Client: The target is bacterial 3-oxoacyl-ACP reductase: MTIRYDNRVAVITGAGSGLGRSHALFLASRGAKVVVNDLGGAVDGSGASTSAGEKVVAEIKAAGGEAVANADSVATPEGAARIIQSAIDNYGRIDILINNAGLNSNLKCIT

The starting nanobody, numbered sequentially, is: EVQLVESGGGVVQPGGSLRLSCVASRITLSGRFIAWYRQTPGNQRDWLATIIPGDYTFYADSVKGRFTVSRDNAKNTVYLQMNSLRPEDTALYYCRDLGGNYWGQGTLVTVSS

Modelled complex:
């Protein structure tokens, strides 16, 4: 049986590597639109670098999914607000939050 | 087990106001991302508003300027103040803890003359 997330919008913090990346790829493969939040999102001045979050977004898009990268910090209310705003600006809603990067007390995996 | 209970729904005339409440048990709402949704028969639930830690708030365009979400941490309660209600606001209203995927049972709002 395949669980689907069509028309759901997910925010995943710490999504550029590890478990967060796995969650982002999984949810996108099941039809969710994903905000891939990771602090390493800035492109450096070397002219060749792609952030960890942007790489995950590229993987999702290559597989036919939808995603955007975001580099705001979930460690402050102001950063968390900008992350939520990104989901609303890009996809018009929010349905799933996986806080993998620093605001303890949230689930680390989907249920 | 975690429970979210909505209340405050009812029948109101167009242009009227209602305040919905979402009371939580077995979780503390102060550090959580809490959202309101509504549903009409045959349709998916529409996102309306979200409040997050630091009391930042976000609204769908359809309700911006008319609805206000707020939180009272001492009462472990989130509110949705709905003003200037219209017939198209008639729906079953839900609160939800986004991080824990917990839903309430809903409270019905009917806007009709």
């Amino acid at each position: 049986m395949t669980i689907r997330y069509d028309n759901r919008v997910a925010v995943i913090t710490g999504a550029g590597s590890g478990l967060g990346r796995s969650h982002a790829l999984f949810l996108a493969s099941r039809g969710a639109k994903v905000v891939v939040n990771d602090l390493g999102g800035a492109v450096d001045g070397s002219g060749a670098s792609t952030s960890a979050g942007e790489k995950v977004v590229a993987e999702i898009k290559a597989a036919g999914g939808e995603a955007v990268a975001n580099a705001d910090s979930v460690a402050t209310p102001e950063g968390a607000a900008r992350i939520i705003q990104s989901a609303i600006d890009n996809y018009g809603r929010i349905d799933i939050l996986i806080n993998n990067a620093g605001l303890n007390s949230n689930l680390k995996c989907i249920t | 087990e975690v429970q979210l209970v909505e209340s405050g729904g009812g029948v109101v005339q167009p242009g009227g106001s209602l305040r919905l409440s979402c009371v939580a048990s077995r979780i503390t709402l102060s550090g959580r991302f809490i959202a309101w949704y509504r549903q009409t028969p045959g349709n998916q639930r529409d996102w309306l508003a979200t409040i997050i830690p630091g009391d930042y708030t976000f609204y769908a365009d359809s309700v911006k300027g008319r609805f206000t979400v707020s939180r009272d941490n001492a009462k472990n309660t989130v509110y949705l103040q709905m003003n200037s209600l219209r017939p198209e606001d008639t729906a079953l209203y839900y609160c939800r803890d986004l991080g824990g995927n917990y839903w309430g049972q809903g409270t019905l709002v009917t806007v009709s003359s």

Consultant: Every structure and effect discussed here is computed, not measured.

Client: The first trial is I34V/Y56R. Binder Ile34 has no steady contact, while Tyr56 in CDR2 rests on target Pro77, Glu78 and Ala81. Is binding predicted to strengthen or weaken?

Consultant: To weaken greatly, with no reliable pose. Arginine may replace the ring's flat packing surface poorly, though Val34 could also contribute.

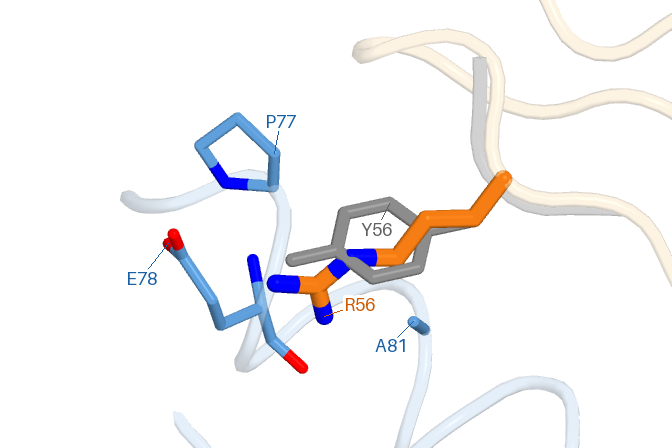
Y56R overlaid on the earlier pose near target Pro77, Glu78 and Ala81, with the old side chain gray, the new orange and target residues blue. Dashes in these pictures mark polar contacts in a single prediction; the text follows the consensus of the predictions, so the two can differ.

Client: Next is T50Y/G99Y. Binder Thr50 in CDR2 grazes target Ile94, and Gly99 in CDR3 brushes Leu97, Asn106 and Leu107. Does this reduce the hold?

Consultant: Yes, the predicted hold drops sharply and the pose is uncertain. Two large rings may crowd sites that held small residues.

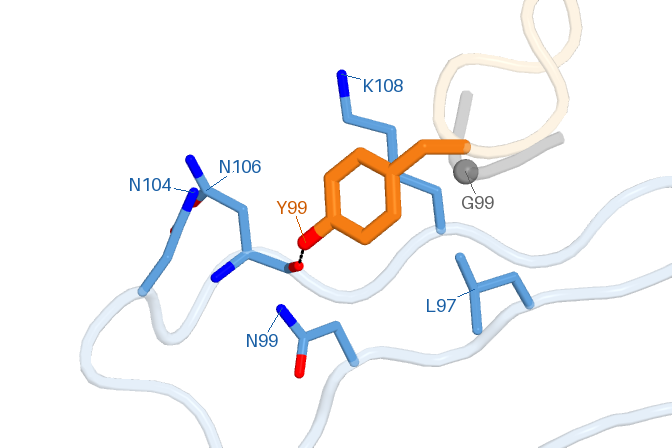
G99Y near target Leu97, Asn106 and Lys108.

Client: Label T50S/G54L beneficial, detrimental or neutral. Binder Thr50 lightly touches target Ile94, and Gly54 in CDR2 skims Pro77.

Consultant: Strongly detrimental in the prediction, with no dependable placement. Leucine may restrict a turn that needs glycine, or threonine's methyl may matter.

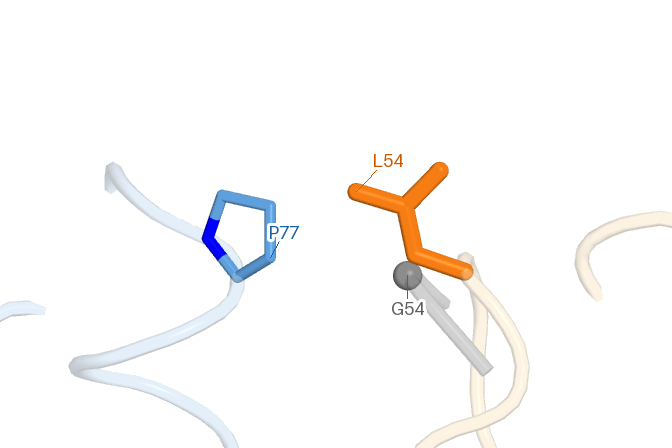
G54L near target Pro77.

Client: Binder Phe33 in CDR1 contacts target Ala80, Ile84, Leu97 and Leu103, and Phe58 in CDR2 covers Ala81, Ile84, Gln85 and Ile88. Claim: F33R/F58S binds better than the incumbent, our best so far.

Consultant: Disagree; predicted binding is far worse, with no convincing pose. Charged and small polar side chains probably cover this largely hydrophobic helix face poorly.

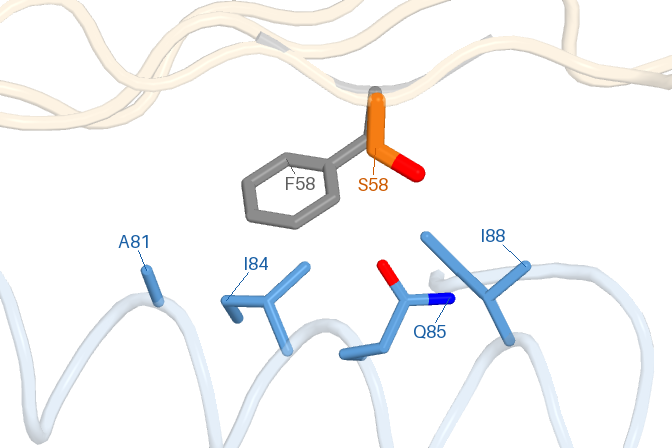
F58S overlaid on the earlier pose near target Ala81, Ile84, Gln85 and Ile88.

Client: Binder Ile52 in CDR2 nestles against target Ala80, Ala81 and Ile84, and Gly100 in CDR3 grazes Leu107. Does I52F/G100R strengthen or weaken binding?

Consultant: It is predicted to weaken it greatly, and the arrangement is unresolved. Phenylalanine may be too bulky against the helix, or arginine may disturb CDR3.

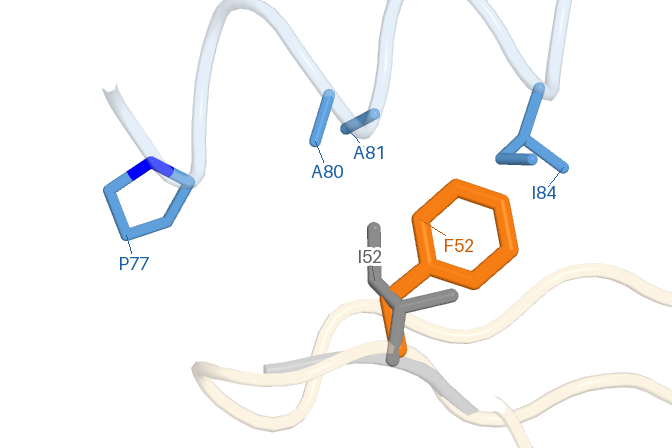
I52F overlaid on the earlier pose near target Ala80, Ala81 and Ile84.

Client: Y56N/G99Q replaces the binder's ring on target Pro77, Glu78 and Ala81, and its glycine beside Leu97, Asn106 and Leu107. Does the hold suffer?

Consultant: Yes, severely in the prediction. Without a trustworthy pose, contacts cannot show which amide is responsible.

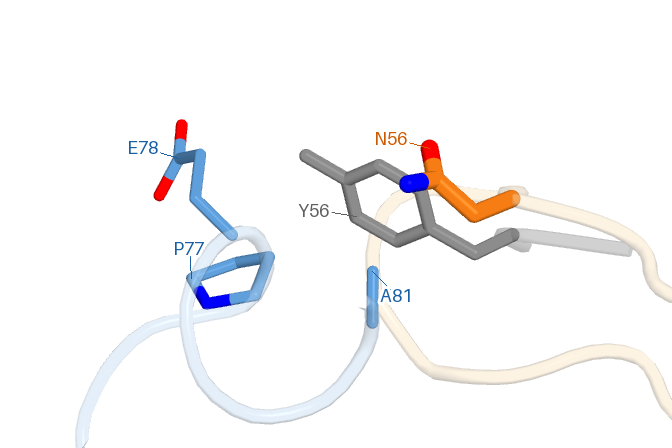
Y56N near target Pro77, Glu78 and Ala81.

Client: Which label fits R96Y/G99A? Binder Arg96 in CDR3 hydrogen-bonds to target Asp95's backbone, and Gly99 again has only glancing contacts.

Consultant: Highly detrimental, as modelled, with no settled pose. Losing arginine's bond is a plausible cause, but alanine's effect is not separable.

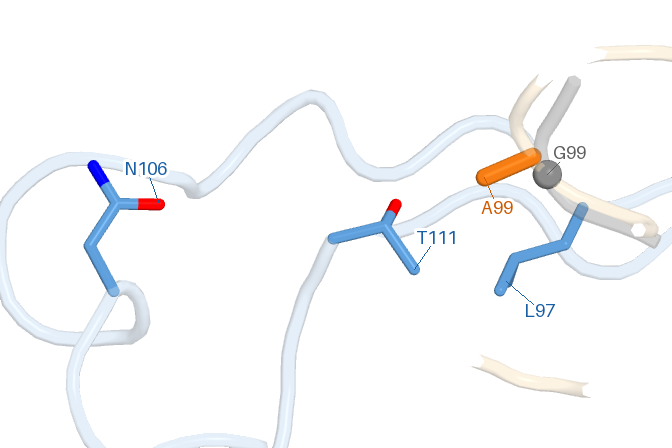
G99A near target Leu97, Asn106 and Thr111.

Client: Binder Arg32 in CDR1 brushes target Ser105, and Tyr56 lies on Pro77, Glu78 and Ala81. Claim: R32F/Y56S beats the incumbent.

Consultant: Agree, it is predicted to bind better, and both mutations carry forward. Phe32 only grazes target Asn106 and Ser56 only Ala81, but binder Leu98 gains a backbone hydrogen bond with target Leu97. That suggests an indirect benefit, and shows the ring at 56 is not always essential.

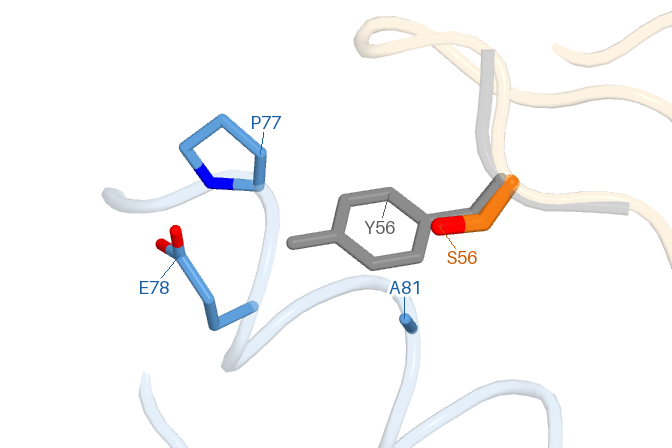
Y56S near target Pro77, Glu78 and Ala81.

Client: Now G31K/L98P. Binder Gly31 in CDR1 has no steady contact, while Leu98 in CDR3 has that bond and leans on target Ile94 and Asp95. Stronger or weaker?

Consultant: Much weaker, by prediction. Lys31 finds no stable partner. Pro98 keeps the bond and Asp95, but both it and binder Trp47 lose their packing on target Ile94. Uncovering that hydrophobic residue is probably costly.

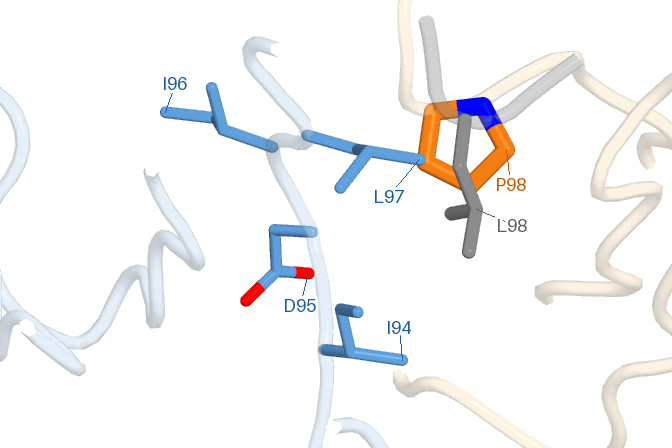
L98P near target Ile94, Asp95 and Leu97.

Client: Binder Pro53 in CDR2 skims target Pro77, and Ser56 skims Ala81. Does P53Y/S56Y loosen the hold?

Consultant: No, the predicted hold becomes firmer, making this the incumbent. The pose shifts, and Tyr53 hydrogen-bonds to the backbone of target Val74, Ala75 and Thr76 while packing against Thr76, Pro77, Ala80 and Leu107. Tyr56 regains Pro77, Glu78 and Ala81. Tyrosine likely suits the start of this helix by offering both a ring and a hydroxyl, though neither mutation is isolated.

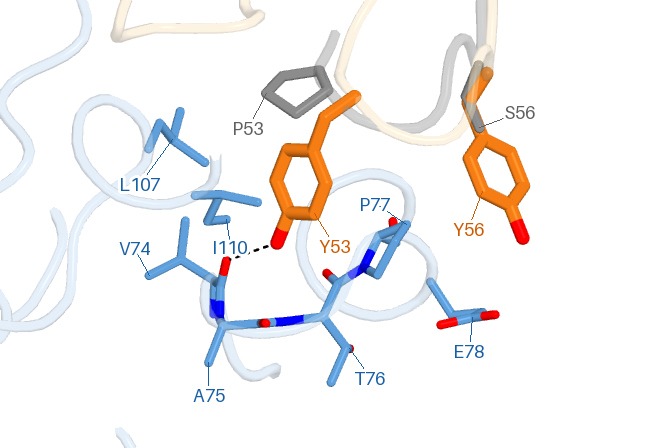
P53Y and S56Y near target Val74, Ala75, Thr76, Pro77 and Glu78.

Client: Choose a label for T28L/S30V in CDR1. Binder Thr28 has no lasting contact, and Ser30 grazes target Lys108.

Consultant: Very detrimental, according to the prediction. Leu28 brushes target Lys108 and Val30 has no steady partner. Such small contact changes leave the loss unexplained.

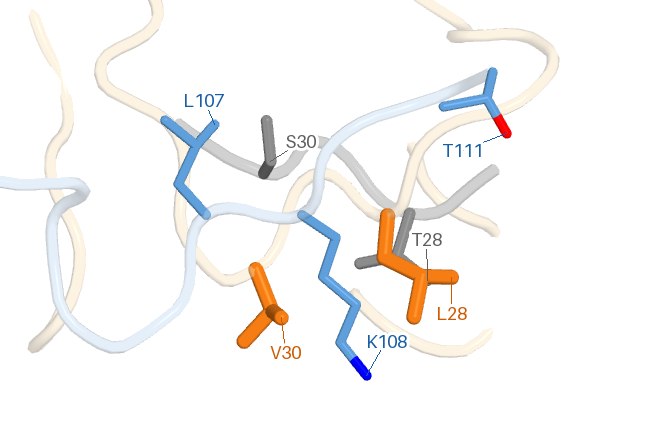
T28L and S30V near target Leu107, Lys108 and Thr111.

Client: In the binder's CDR3, Gly99 lightly touches target Leu97 and Asn101 makes no regular contact. Claim: G99N/N101G is a better binder.

Consultant: Agree, predicted binding improves, and both mutations stay. The pose shifts, with binder Asn99 just reaching target Leu97 and Asn99, and Gly101 making no steady contact. Contacts explain little; moving the flexible glycine may help the loop settle.

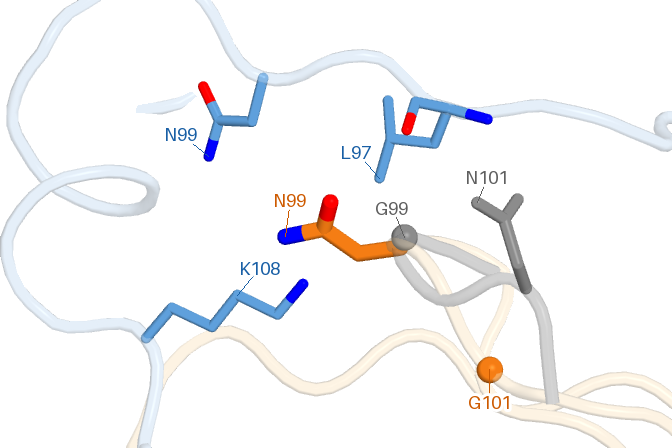
G99N and N101G near target Leu97, Asn99 and Lys108.

Client: Binder Gly54 grazes target Pro77, while Leu98 contacts Ile94 and Asp95 and bonds to Leu97. Does G54V/L98I strengthen or weaken binding?

Consultant: It is predicted to weaken it greatly. Val54 loses Pro77, and Ile98 loses Asp95 but keeps the rest. As the pose shifts, binder Phe33 loses its packing on target Ala80, and Tyr53 its bonds to Val74 and Thr76. Branching near the backbone may distort either loop.

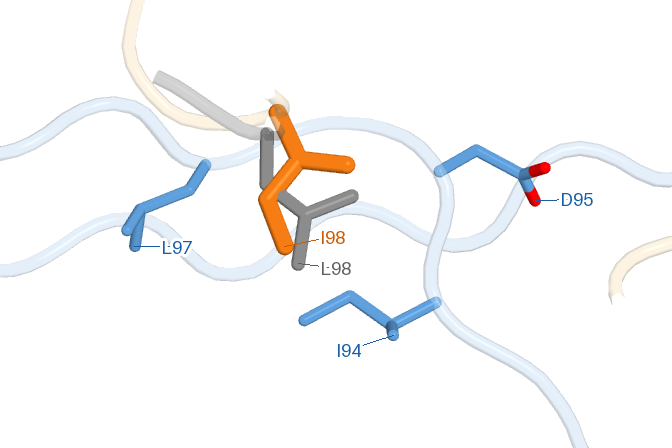
L98I near target Ile94, Asp95 and Leu97.

Client: Binder Tyr56 sits on target Pro77, Glu78 and Ala81, and Gly100 now lacks steady contact. Does Y56K/G100L reduce the hold?

Consultant: Yes, the predicted hold falls steeply. Leu100 reaches target Ile110, but Lys56 keeps only Pro77 and Ala81, and binder Phe33 slips off Ala80. Lysine does not pair with Glu78, so its charge apparently offers little.

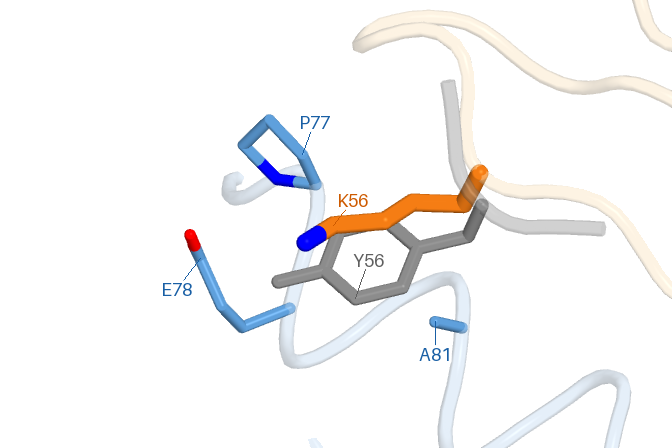
Y56K near target Pro77, Glu78 and Ala81.

Client: Which label for Y53Q/Y56R? Binder Tyr53 bonds to target Val74 and Thr76 and packs on Thr76, Pro77 and Ala80; Tyr56 covers Pro77, Glu78 and Ala81.

Consultant: Strongly detrimental, as computed. The pose moves, Gln53 bonds to target Asn106 instead, Arg56 retains only Ala81, and binder Phe33 loses Ala80. Flexible polar chains seem poor substitutes for the two rings around Pro77.

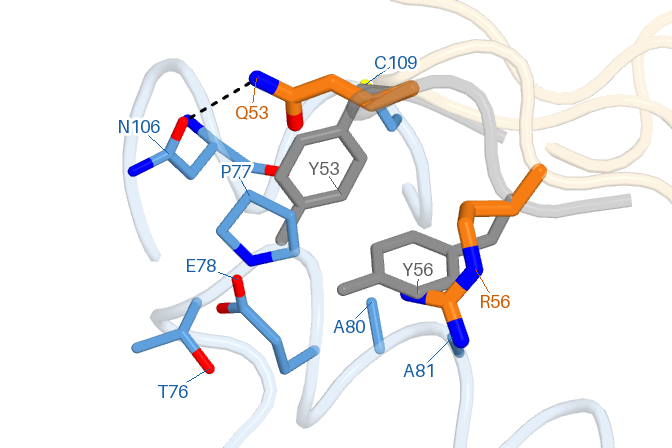
Y53Q and Y56R near target Pro77, Glu78, Ala81 and Asn106.

Client: Binder Thr50 and Gly54 just brush target Ile94 and Pro77, respectively. Claim: T50Y/G54F outdoes the incumbent.

Consultant: Disagree; it is predicted to bind far worse, without a credible pose. Light contact need not mean spare room, and either ring may crowd its neighbors.

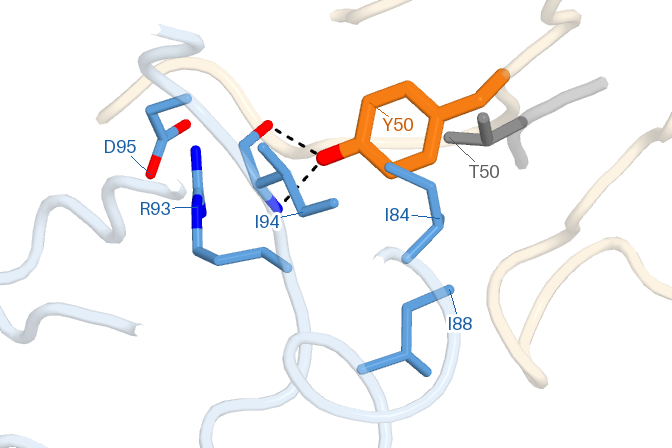
T50Y near target Ile84, Ile88 and Ile94.

Client: Binder Arg26 in CDR1 has no steady partner, and Thr50 grazes target Ile94. Stronger or weaker with R26N/T50R?

Consultant: Far weaker in the prediction, with the placement uncertain. Serine, tyrosine and arginine at 50 all accompany large losses, suggesting threonine's particular shape matters, although each comes with another mutation.

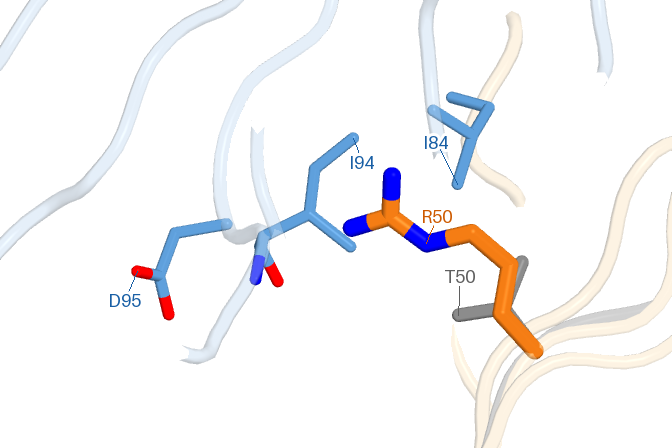
T50R overlaid on the earlier pose near target Ile84, Ile94 and Asp95.

Client: Binder Gly31 now brushes target Asn104, and Ile52 rests on Ala80 and Ala81. Does G31K/I52V reduce the hold?

Consultant: Yes, the predicted hold is reduced. Lys31 has no steady contact, Val52 trades target Ala81 for Ile84, and binder Leu98 loses its packing on Asp95. The shorter valine may fit less well, though lysine could share the blame.

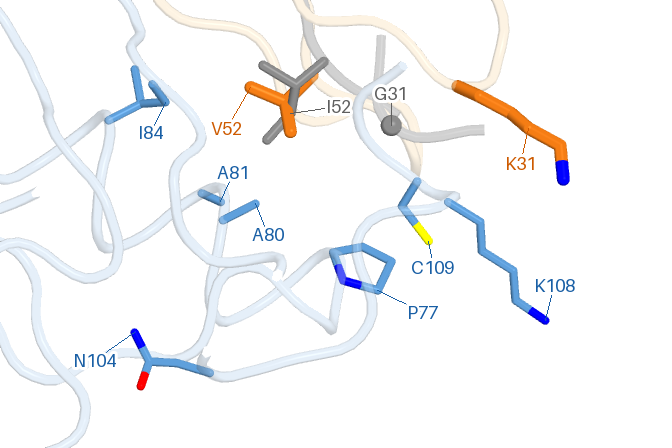
I52V and G31K near target Ala80, Ala81, Ile84 and Asn104.

Client: Label S30E/G31Y. Binder Ser30 and Gly31 both lightly touch target Asn104.

Consultant: Heavily detrimental, by prediction. Neither new residue makes steady contact. This stretch of CDR1 may need small side chains to keep its shape.

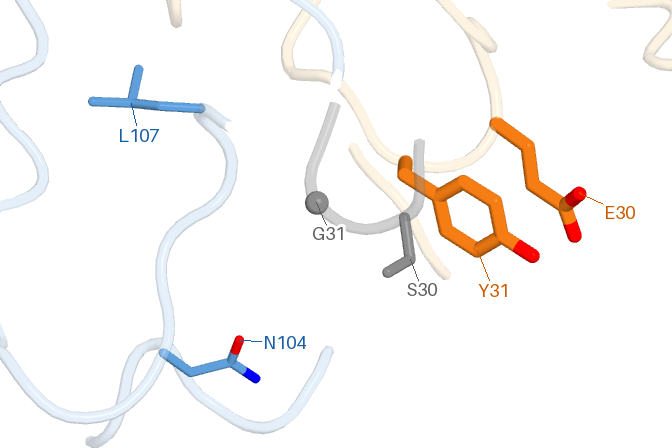
G31Y and S30E near target Asn104 and Leu107.

Client: Which design is best overall?

Consultant: The one carrying R32F/P53Y/G99N/N101G, with Tyr56 restored. It has a confidently modelled interface and is predicted to bind far better than the start.

Its sequence is: EVQLVESGGGVVQPGGSLRLSCVASRITLSGFFIAWYRQTPGNQRDWLATIIYGDYTFYADSVKGRFTVSRDNAKNTVYLQMNSLRPEDTALYYCRDLNGGYWGQGTLVTVSS

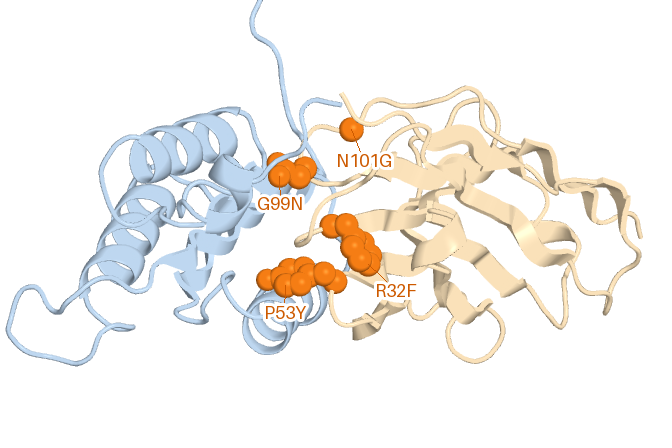
The final complex, target pale blue and binder pale orange, with side chains that differ from the start as orange spheres.

Client: What does this target want from a binder?

Consultant: The predictions favor aromatic and hydrophobic cover along the target helix from Pro77 to Ile88, supplied by binder Phe33, Ile52, Tyr56 and Phe58, with Tyr53 adding hydrogen bonds to the preceding loop's backbone. Around target Arg93 to Leu97, they favor packing from binder Trp47 and Leu98, plus hydrogen bonds from Tyr37, Arg45, Arg96 and Leu98's backbone. Binder Gln44 also bonds to target Arg8.

They favor keeping the binder's Phe32 and its Asn99 and Gly101 pair, along with Thr50, Ser30 and the glycines at 31, 54 and 100, despite few contacts. They disfavor charged replacements against the helix, resizing Ile52, and proline or isoleucine at 98. Since every trial pairs two mutations, these preferences for single positions remain inferences.